# Designing a nanobody against a Nitrosomonas copper chaperone

The target was a copper chaperone from Nitrosomonas.

Target sequence: MIQTTLIKIGGMTCMGCVKSIQTILDGTSGINQVEISLDQALATIQHDPAIVDVDQLKAIIEDTGFEIINE

Starting nanobody, numbered sequentially along the chain: EVQLQESGGGLVQAGGSLRLSCAASGSISSYALAGWYRQAPGKQREVVAVITLRGRAGYVDSVKGRFTISRDNAKNTVYLQMNSLKPEDTAVYYCNVLSYYDDDDSEWGKGTLVTVSS

Here is the predicted structure of the unmutated complex.
Amino acid sequence: MIQTTLIKIGGMTCMGCVKSIQTILDGTSGINQVEISLDQALATIQHDPAIVDVDQLKAIIEDTGFEIINE
Amino acid sequence: EVQLQESGGGLVQAGGSLRLSCAASGSISSYALAGWYRQAPGKQREVVAVITLRGRAGYVDSVKGRFTISRDNAKNTVYLQMNSLKPEDTAVYYCNVLSYYDDDDSEWGKGTLVTVSS
Repeated sequence: MIQTTLIKIGGMTCMGCVKSIQTILDGTSGINQVEISLDQALATIQHDPAIVDVDQLKAIIEDTGFEIINE
Repeated sequence: EVQLQESGGGLVQAGGSLRLSCAASGSISSYALAGWYRQAPGKQREVVAVITLRGRAGYVDSVKGRFTISRDNAKNTVYLQMNSLKPEDTAVYYCNVLSYYDDDDSEWGKGTLVTVSS
């Protein structure tokens, strides 16, 4: 089943950062769509959790050098 | 301040290969992301490939399976292997790095021209 997961990302300061994270996520199996808002510091990800779960999404984002903000 | 210099471009026939290099003046091991970008005449600069410190790579759909990004942190160099080149790959290619909280280093160099003839 497709889920929508919202992940807050710290340290994004430009559109180059957004496009780079988008490119990494778009290449990941199980992700249908990614929207990243620089203003909101937020990634909105439609994914199949049977293929890529939330912990894996967070790990991919952390691998890009940005922090996951837990609220 | 890290200075980046692109090289390896040239004129190549469709179906050919080129390897681009991006030499840094200092250590790139503190930059979590490195990438290759390109700008074709009359178009905006677009991302081509990005790679993390741990080697996770992402590619724009138009180059998947044809291009491979790699980085050698010991040599402070980022590479782009371009295979099965197409005329639509013709562009000036740029490299860049991003820091965790400081992306002002996104200033662009002169790039390296890749021309793919049909």

None of these binders was made or tested; all structures and binding effects are predictions.

## 1. L33->E

We began in the binder's CDR1, where L33 rested against the target's T64. Were the binder to take on L33->E, the predicted result would be a large loss of binding. The mutant had no reliable placement on the target. Burying a charge where a hydrophobic side chain had sat was probably costly. The template, our best design so far, remained the starting sequence.

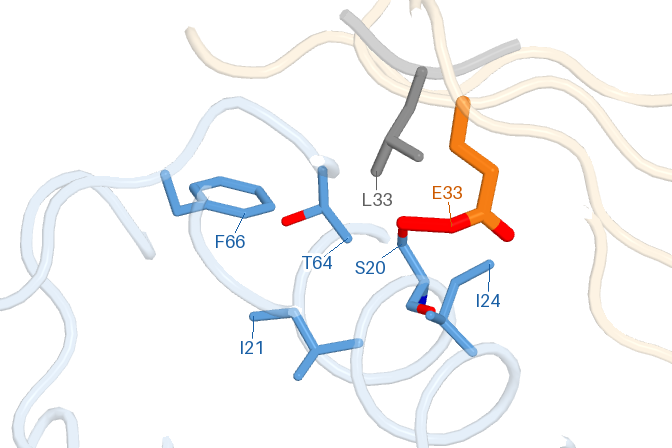
Close-up of L33->E near target S20, I21, I24, T64 and F66, with the old side chain gray, the new one orange and target residues blue. Only one of the repeated predictions is pictured each time, with dashes for its possible hydrogen bonds; the text follows the consensus of the predictions, so the two can differ.

## 2. Y101->W

Over in CDR3, binder Y101 lay against target G11. The predicted summary for Y101->W was a neutral change, so the template stood. Tryptophan touched target G16 instead, apparently trading one small patch of surface for another.

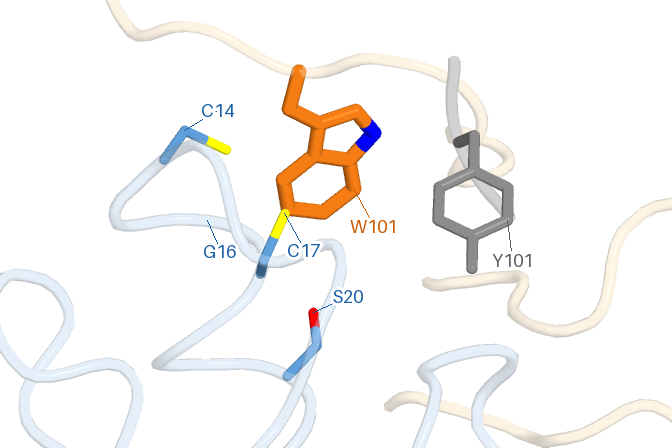
Y101->W near target C14, G16, C17 and S20, with the old binder laid onto the new pose.

## 3. D103->N

Further along CDR3, binder D103 touched target T13 and C14, hydrogen bonding to T13 and to the backbone of C14. D103->N left predicted binding essentially unchanged, and we kept aspartate. Asparagine made no lasting contact, which suggests that those bonds had been worth little, as is common where water competes for them.

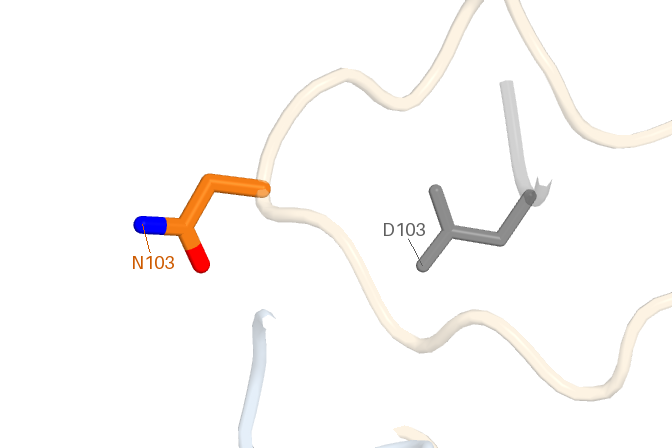
D103->N, with the old binder laid onto the new pose and no target residue close enough to draw.

## 4. T52->Y

In CDR2, binder T52 nestled against target D63 and T64 and hydrogen bonded to D63. Predicted affinity for the T52->Y mutant fell sharply, and threonine stayed. No trustworthy complex emerged. Tyrosine also offers a hydroxyl, but at the end of a ring that was probably too large for this spot.

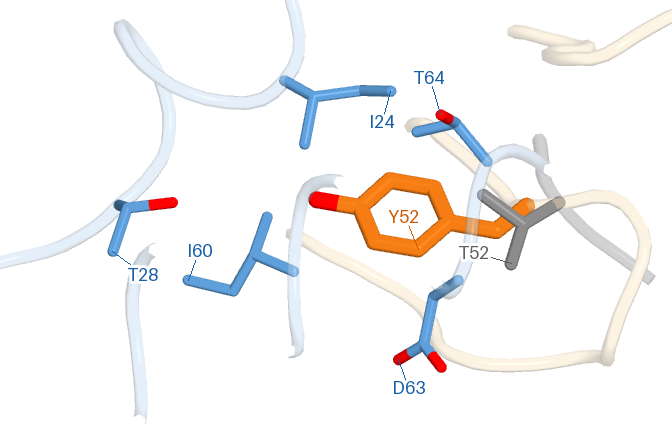
T52->Y near target I24, T28, I60, D63 and T64.

## 5. Y100->F

Back in CDR3, binder Y100 lay across target G65, F66 and E67, with a hydrogen bond to E67. Were the binder to take on Y100->F, we would expect no real change in binding, so the template held. Phenylalanine kept only the contact with F66. Evidently the tyrosine hydroxyl was dispensable.

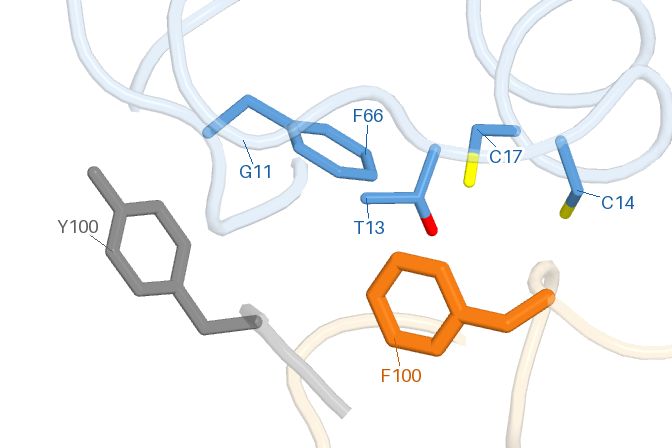
Y100->F near target G11, T13, C14, C17 and F66, with the old binder laid onto the new pose.

## 6. G58->N and Y100->D

Here two swaps came together. Binder G58, in CDR2, grazed target T23 and I24, while Y100 covered target G65 through E67. The predicted summary for G58->N with Y100->D was a major setback, and neither swap was kept. The mutant's position on the target was uncertain. Aspartate may have repelled E67, or asparagine may have crowded the target helix; we could not separate the two.

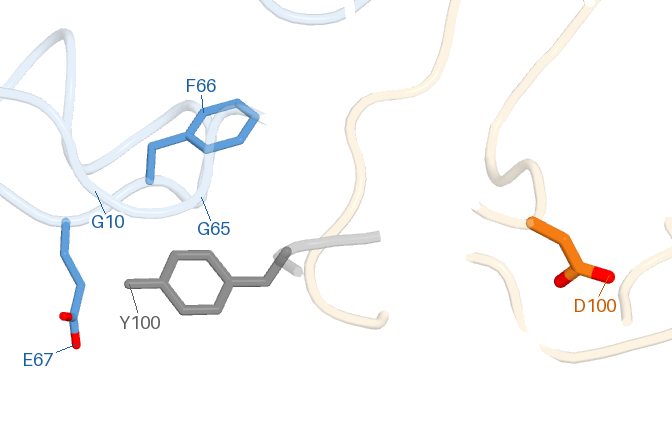
Y100->D near target G10, G65, F66 and E67, with the mutant laid onto the earlier design's pose.

## 7. Y100->K

Next, the same binder tyrosine, beside target G65, F66 and E67, became lysine. Y100->K left modelled binding about where it had been, and the template with it. Lysine touched G65 but formed no salt bridge with E67. So this position did not seem to need an aromatic ring, or to reward a positive charge.

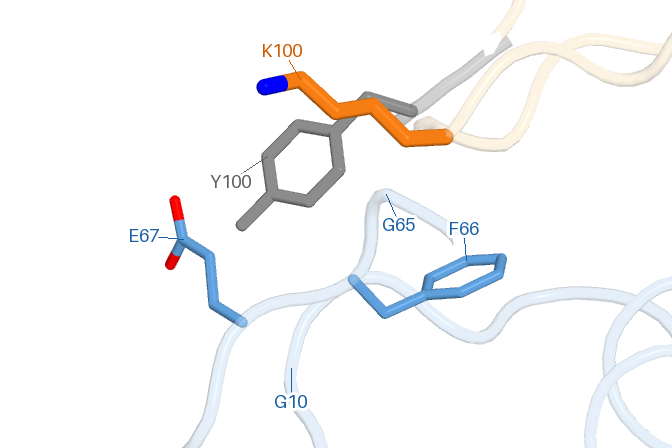
Y100->K near target G10, G65, F66 and E67.

## 8. R54->E

Binder R54, in CDR2, leaned on target D63 and formed a salt bridge with it. Predicted affinity for the R54->E mutant dropped steeply, so arginine remained. The complex could no longer be modelled with confidence. The swap put one carboxylate next to another, and repulsion was the likely cause.

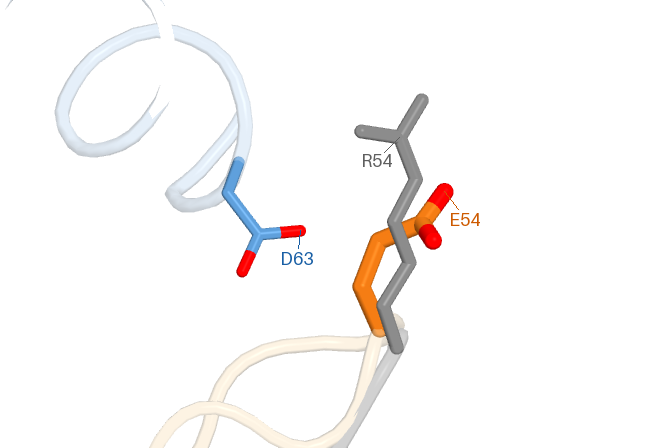
R54->E beside target D63.

## 9. Y100->P

We returned to binder Y100 and its contacts with target G65, F66 and E67. Were the binder to take on Y100->P, the predicted result would be an improvement in binding. This mutant became the template.

Proline sat against target G11 and F66. But look at its neighbour: binder Y101 now reached G10 and hydrogen bonded to the backbone of G11, including through its own backbone. Proline restricts the chain, and it may have held CDR3 in a shape that paired with this target loop, something phenylalanine and lysine would not enforce.

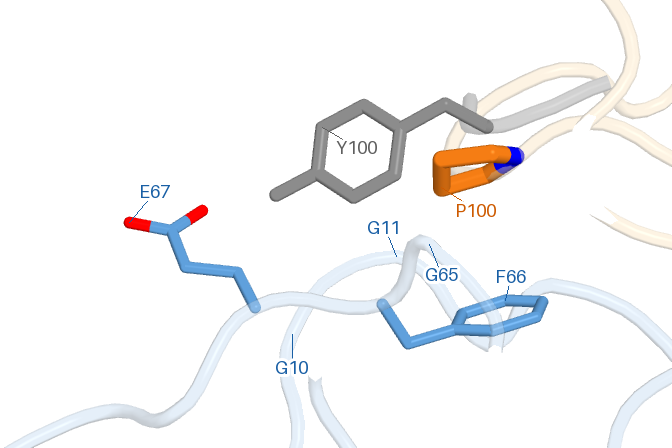
Y100->P near target G10, G11, G65, F66 and E67.

## 10. D103->G

In the new template, binder D103 only brushed target T13. The predicted summary for D103->G was a neutral change, and we left the swap behind. Glycine brushed T13 too. As with asparagine, the side chain here appeared to matter little.

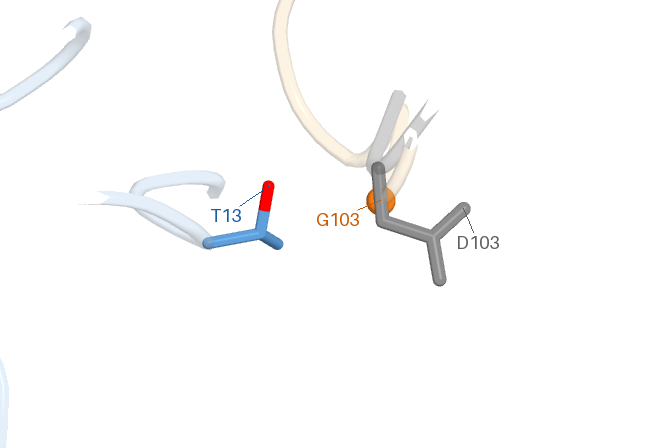
D103->G beside target T13.

## 11. S99->R

Binder S99, just before the proline in CDR3, had no persistent contact with the target. S99->R strengthened predicted binding and joined the template.

Arginine merely skimmed target F66, while binder Y101 lost its contact with G10 and a hydrogen bond to the G11 backbone. The contacts do not explain the gain. A longer-range attraction to this acidic target is one possibility.

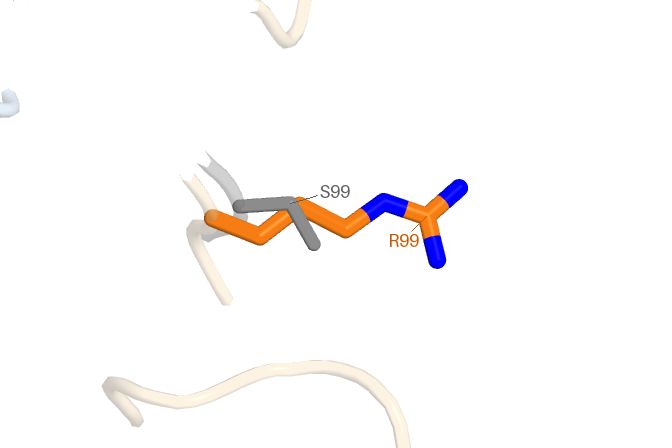
S99->R, with no target residue close enough to draw.

## 12. D102->L

Binder D102, in CDR3, hydrogen bonded to target T13 through its backbone. Predicted affinity for the D102->L mutant stayed about the same, and the template was unchanged. Leucine preserved the bond. That made sense, since very different side chains can present the same backbone.

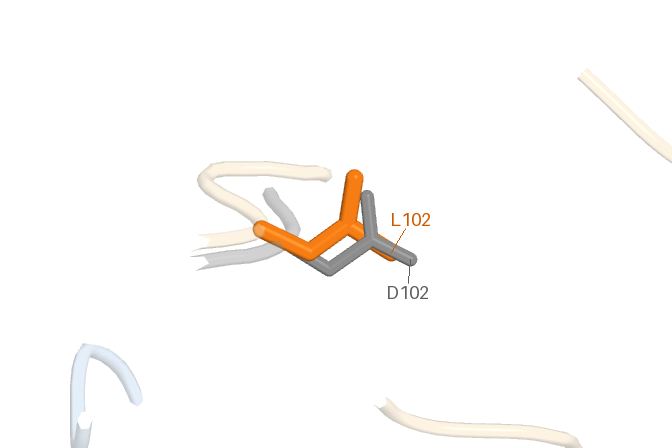
D102->L, with no target residue close enough to draw.

## 13. R54->T

By now, binder R54 touched target D63 without a steady salt bridge. Were the binder to take on R54->T, we would expect little change in binding, so we kept arginine. Threonine both touched D63 and hydrogen bonded to it. A neutral donor apparently sufficed, suggesting that glutamate's problem had been its negative charge.

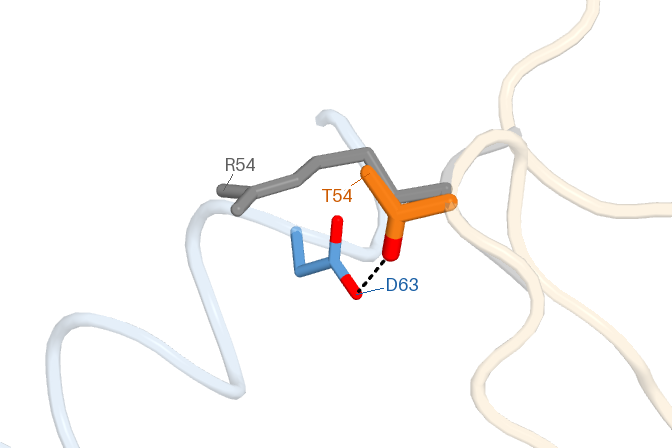
R54->T beside target D63.

## 14. T52->R

We revisited binder T52, tucked against target D63 and T64 with its hydrogen bond to D63. The predicted summary for T52->R was a severe setback, and the swap was dropped. No dependable binding arrangement appeared. Arginine might seem a natural partner for aspartate, but like tyrosine, it probably needed more room than this position offered.

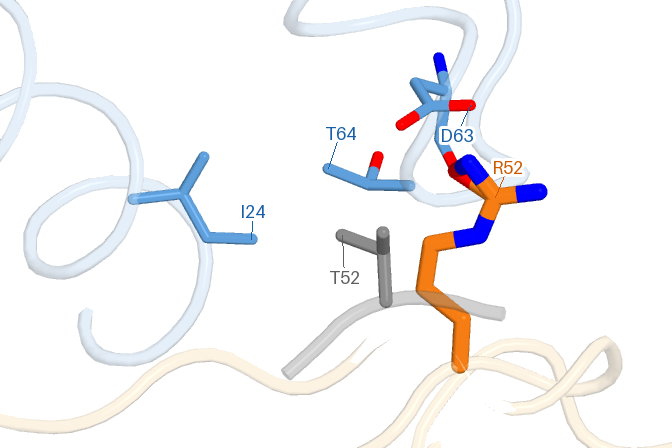
T52->R near target I24, D63 and T64.

## 15. R99->Y

Binder R99 made only glancing contact with target F66. R99->Y weakened predicted binding, so arginine stayed. Tyrosine skimmed F66 as well, and binder Y101 even recovered its contact with G10 and its lost hydrogen bond to G11. Again, the contacts did not account for the outcome. That arginine beat both serine and tyrosine hinted at a role for charge.

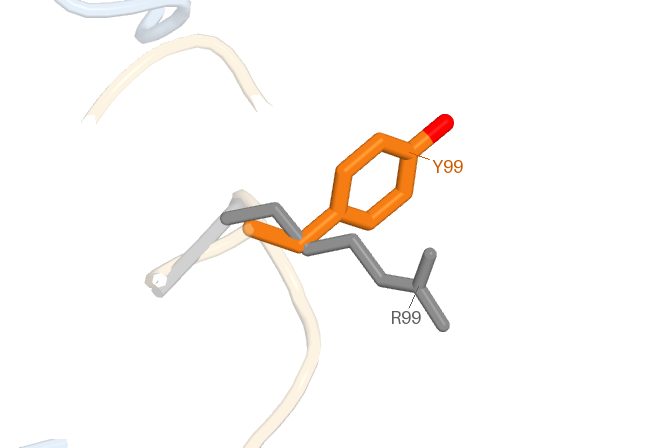
R99->Y, with no target residue close enough to draw.

## 16. Y59->T and Y101->Q

Binder Y59, in CDR2, lightly touched target T23. Binder Y101 rested on target G11, paired with it backbone to backbone, and hydrogen bonded to E67. Predicted affinity for the mutant with Y59->T and Y101->Q went down, and we kept neither swap.

Threonine still grazed T23, but glutamine held no stable contact, and binder V47 lost touch with T23. Losing the grip on G11 was a plausible cause, though either swap could have contributed.

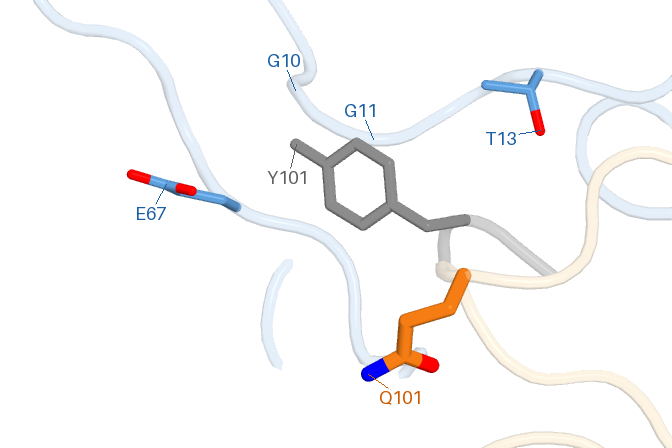
Y101->Q near target G10, G11, T13 and E67.

## 17. R54->K

Once more we came to binder R54, resting against target D63. Were the binder to take on R54->K, the predicted result would be no appreciable change in binding. The template stood. Lysine formed a salt bridge with D63, while binder T52 lost its hydrogen bond to that same residue, so gain and loss may have cancelled.

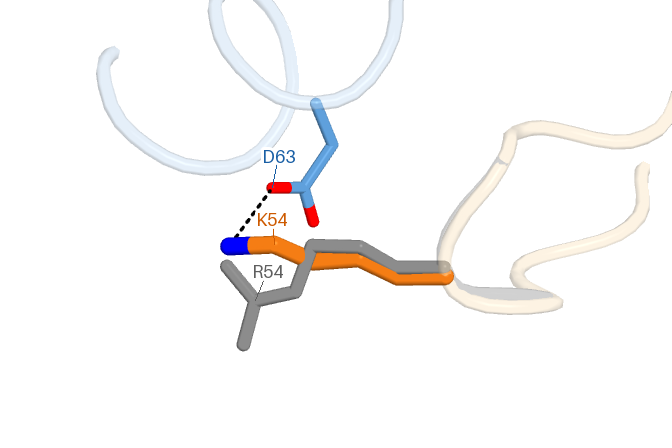
R54->K beside target D63.

## 18. L98->E and D102->P

Both swaps lay in CDR3. Binder L98 loosely contacted target G16, C17 and S20, and D102 made its backbone hydrogen bond to target T13. The predicted summary for L98->E with D102->P was a large setback, and both were discarded.

Glutamate touched C17 and hydrogen bonded to S20, and binder D104 gained a bond to T13. But proline made no steady contact, and binder Y101 came away from G11. Proline lacks a backbone NH and may have disrupted the pairing between the loops. Partly burying glutamate could also have hurt.

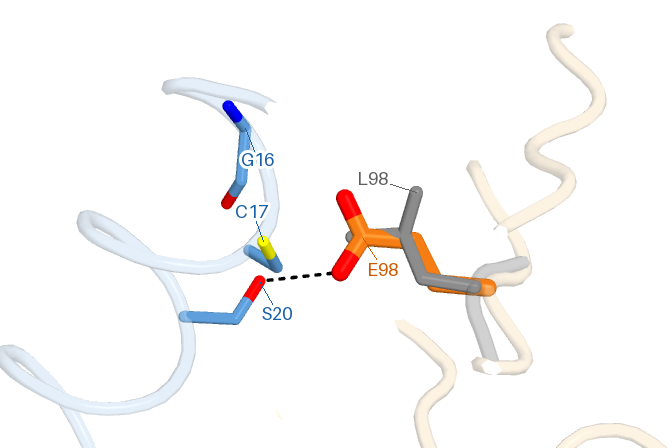
L98->E near target G16, C17 and S20.

## 19. A32->G and S106->D

Binder A32, in CDR1, just reached target T64 and G65, while S106, in CDR3, had no consistent contact. Together, A32->G and S106->D strengthened predicted binding, and both entered the template.

Glycine grazed target D63, T64 and G65, aspartate stayed clear of the target, and binder V47 gained contact with target K19. Removing a methyl group may have let the binder settle slightly differently, but these small changes explain little, and neither swap can claim the credit alone.

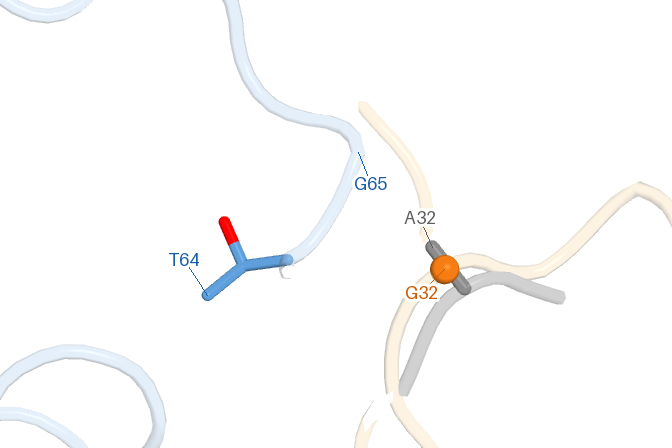
A32->G near target T64 and G65.

## What this target wants from a binder

The best design carried A32->G, S99->R, Y100->P and S106->D. It was predicted to bind far better than the start, with moderate confidence in the modelled interface.

Final sequence: EVQLQESGGGLVQAGGSLRLSCAASGSISSYGLAGWYRQAPGKQREVVAVITLRGRAGYVDSVKGRFTISRDNAKNTVYLQMNSLKPEDTAVYYCNVLRPYDDDDDEWGKGTLVTVSS

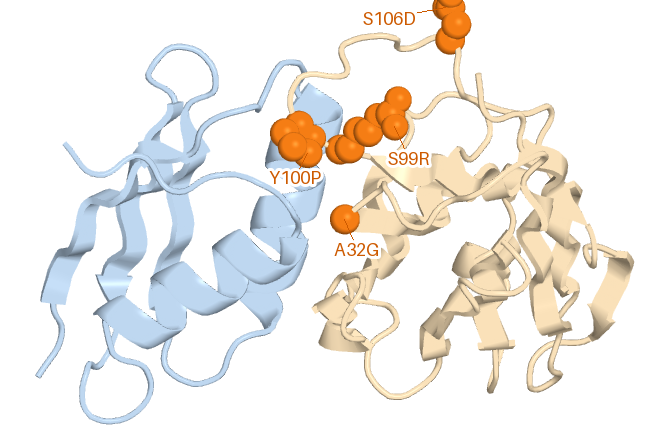
The whole final complex, with the target pale blue, the binder pale orange and side chains that differ from the start as orange spheres.

So what do the predictions favor? Against the target's helices, they favor hydrophobic contact: binder L33 on T64 and F66, V50 on S20, T23 and I24, V47 on K19 and T23, and L98 on C17. Binder Y37 added a hydrogen bond to S20. Of these positions, only 33 was changed alone, and glutamate there was strongly disfavored.

Around target D63, they favor a small hydrogen-bonding residue at binder position 52, avoiding bulky tyrosine or arginine. Position 54 accepted arginine, lysine or threonine, but not glutamate. Binder R56, never varied, formed a salt bridge with D63 and lay against target I24 and I60.

Along the target loop containing G11 and T13, backbone shape seemed to matter most. The predictions favor proline at binder position 100, an aromatic residue at 101 and a backbone free to hydrogen bond at 102, which argues for caution with proline there. The side chain at 103 mattered little. Finally, they favor arginine at 99, and G32 together with D106, for reasons the contacts left open.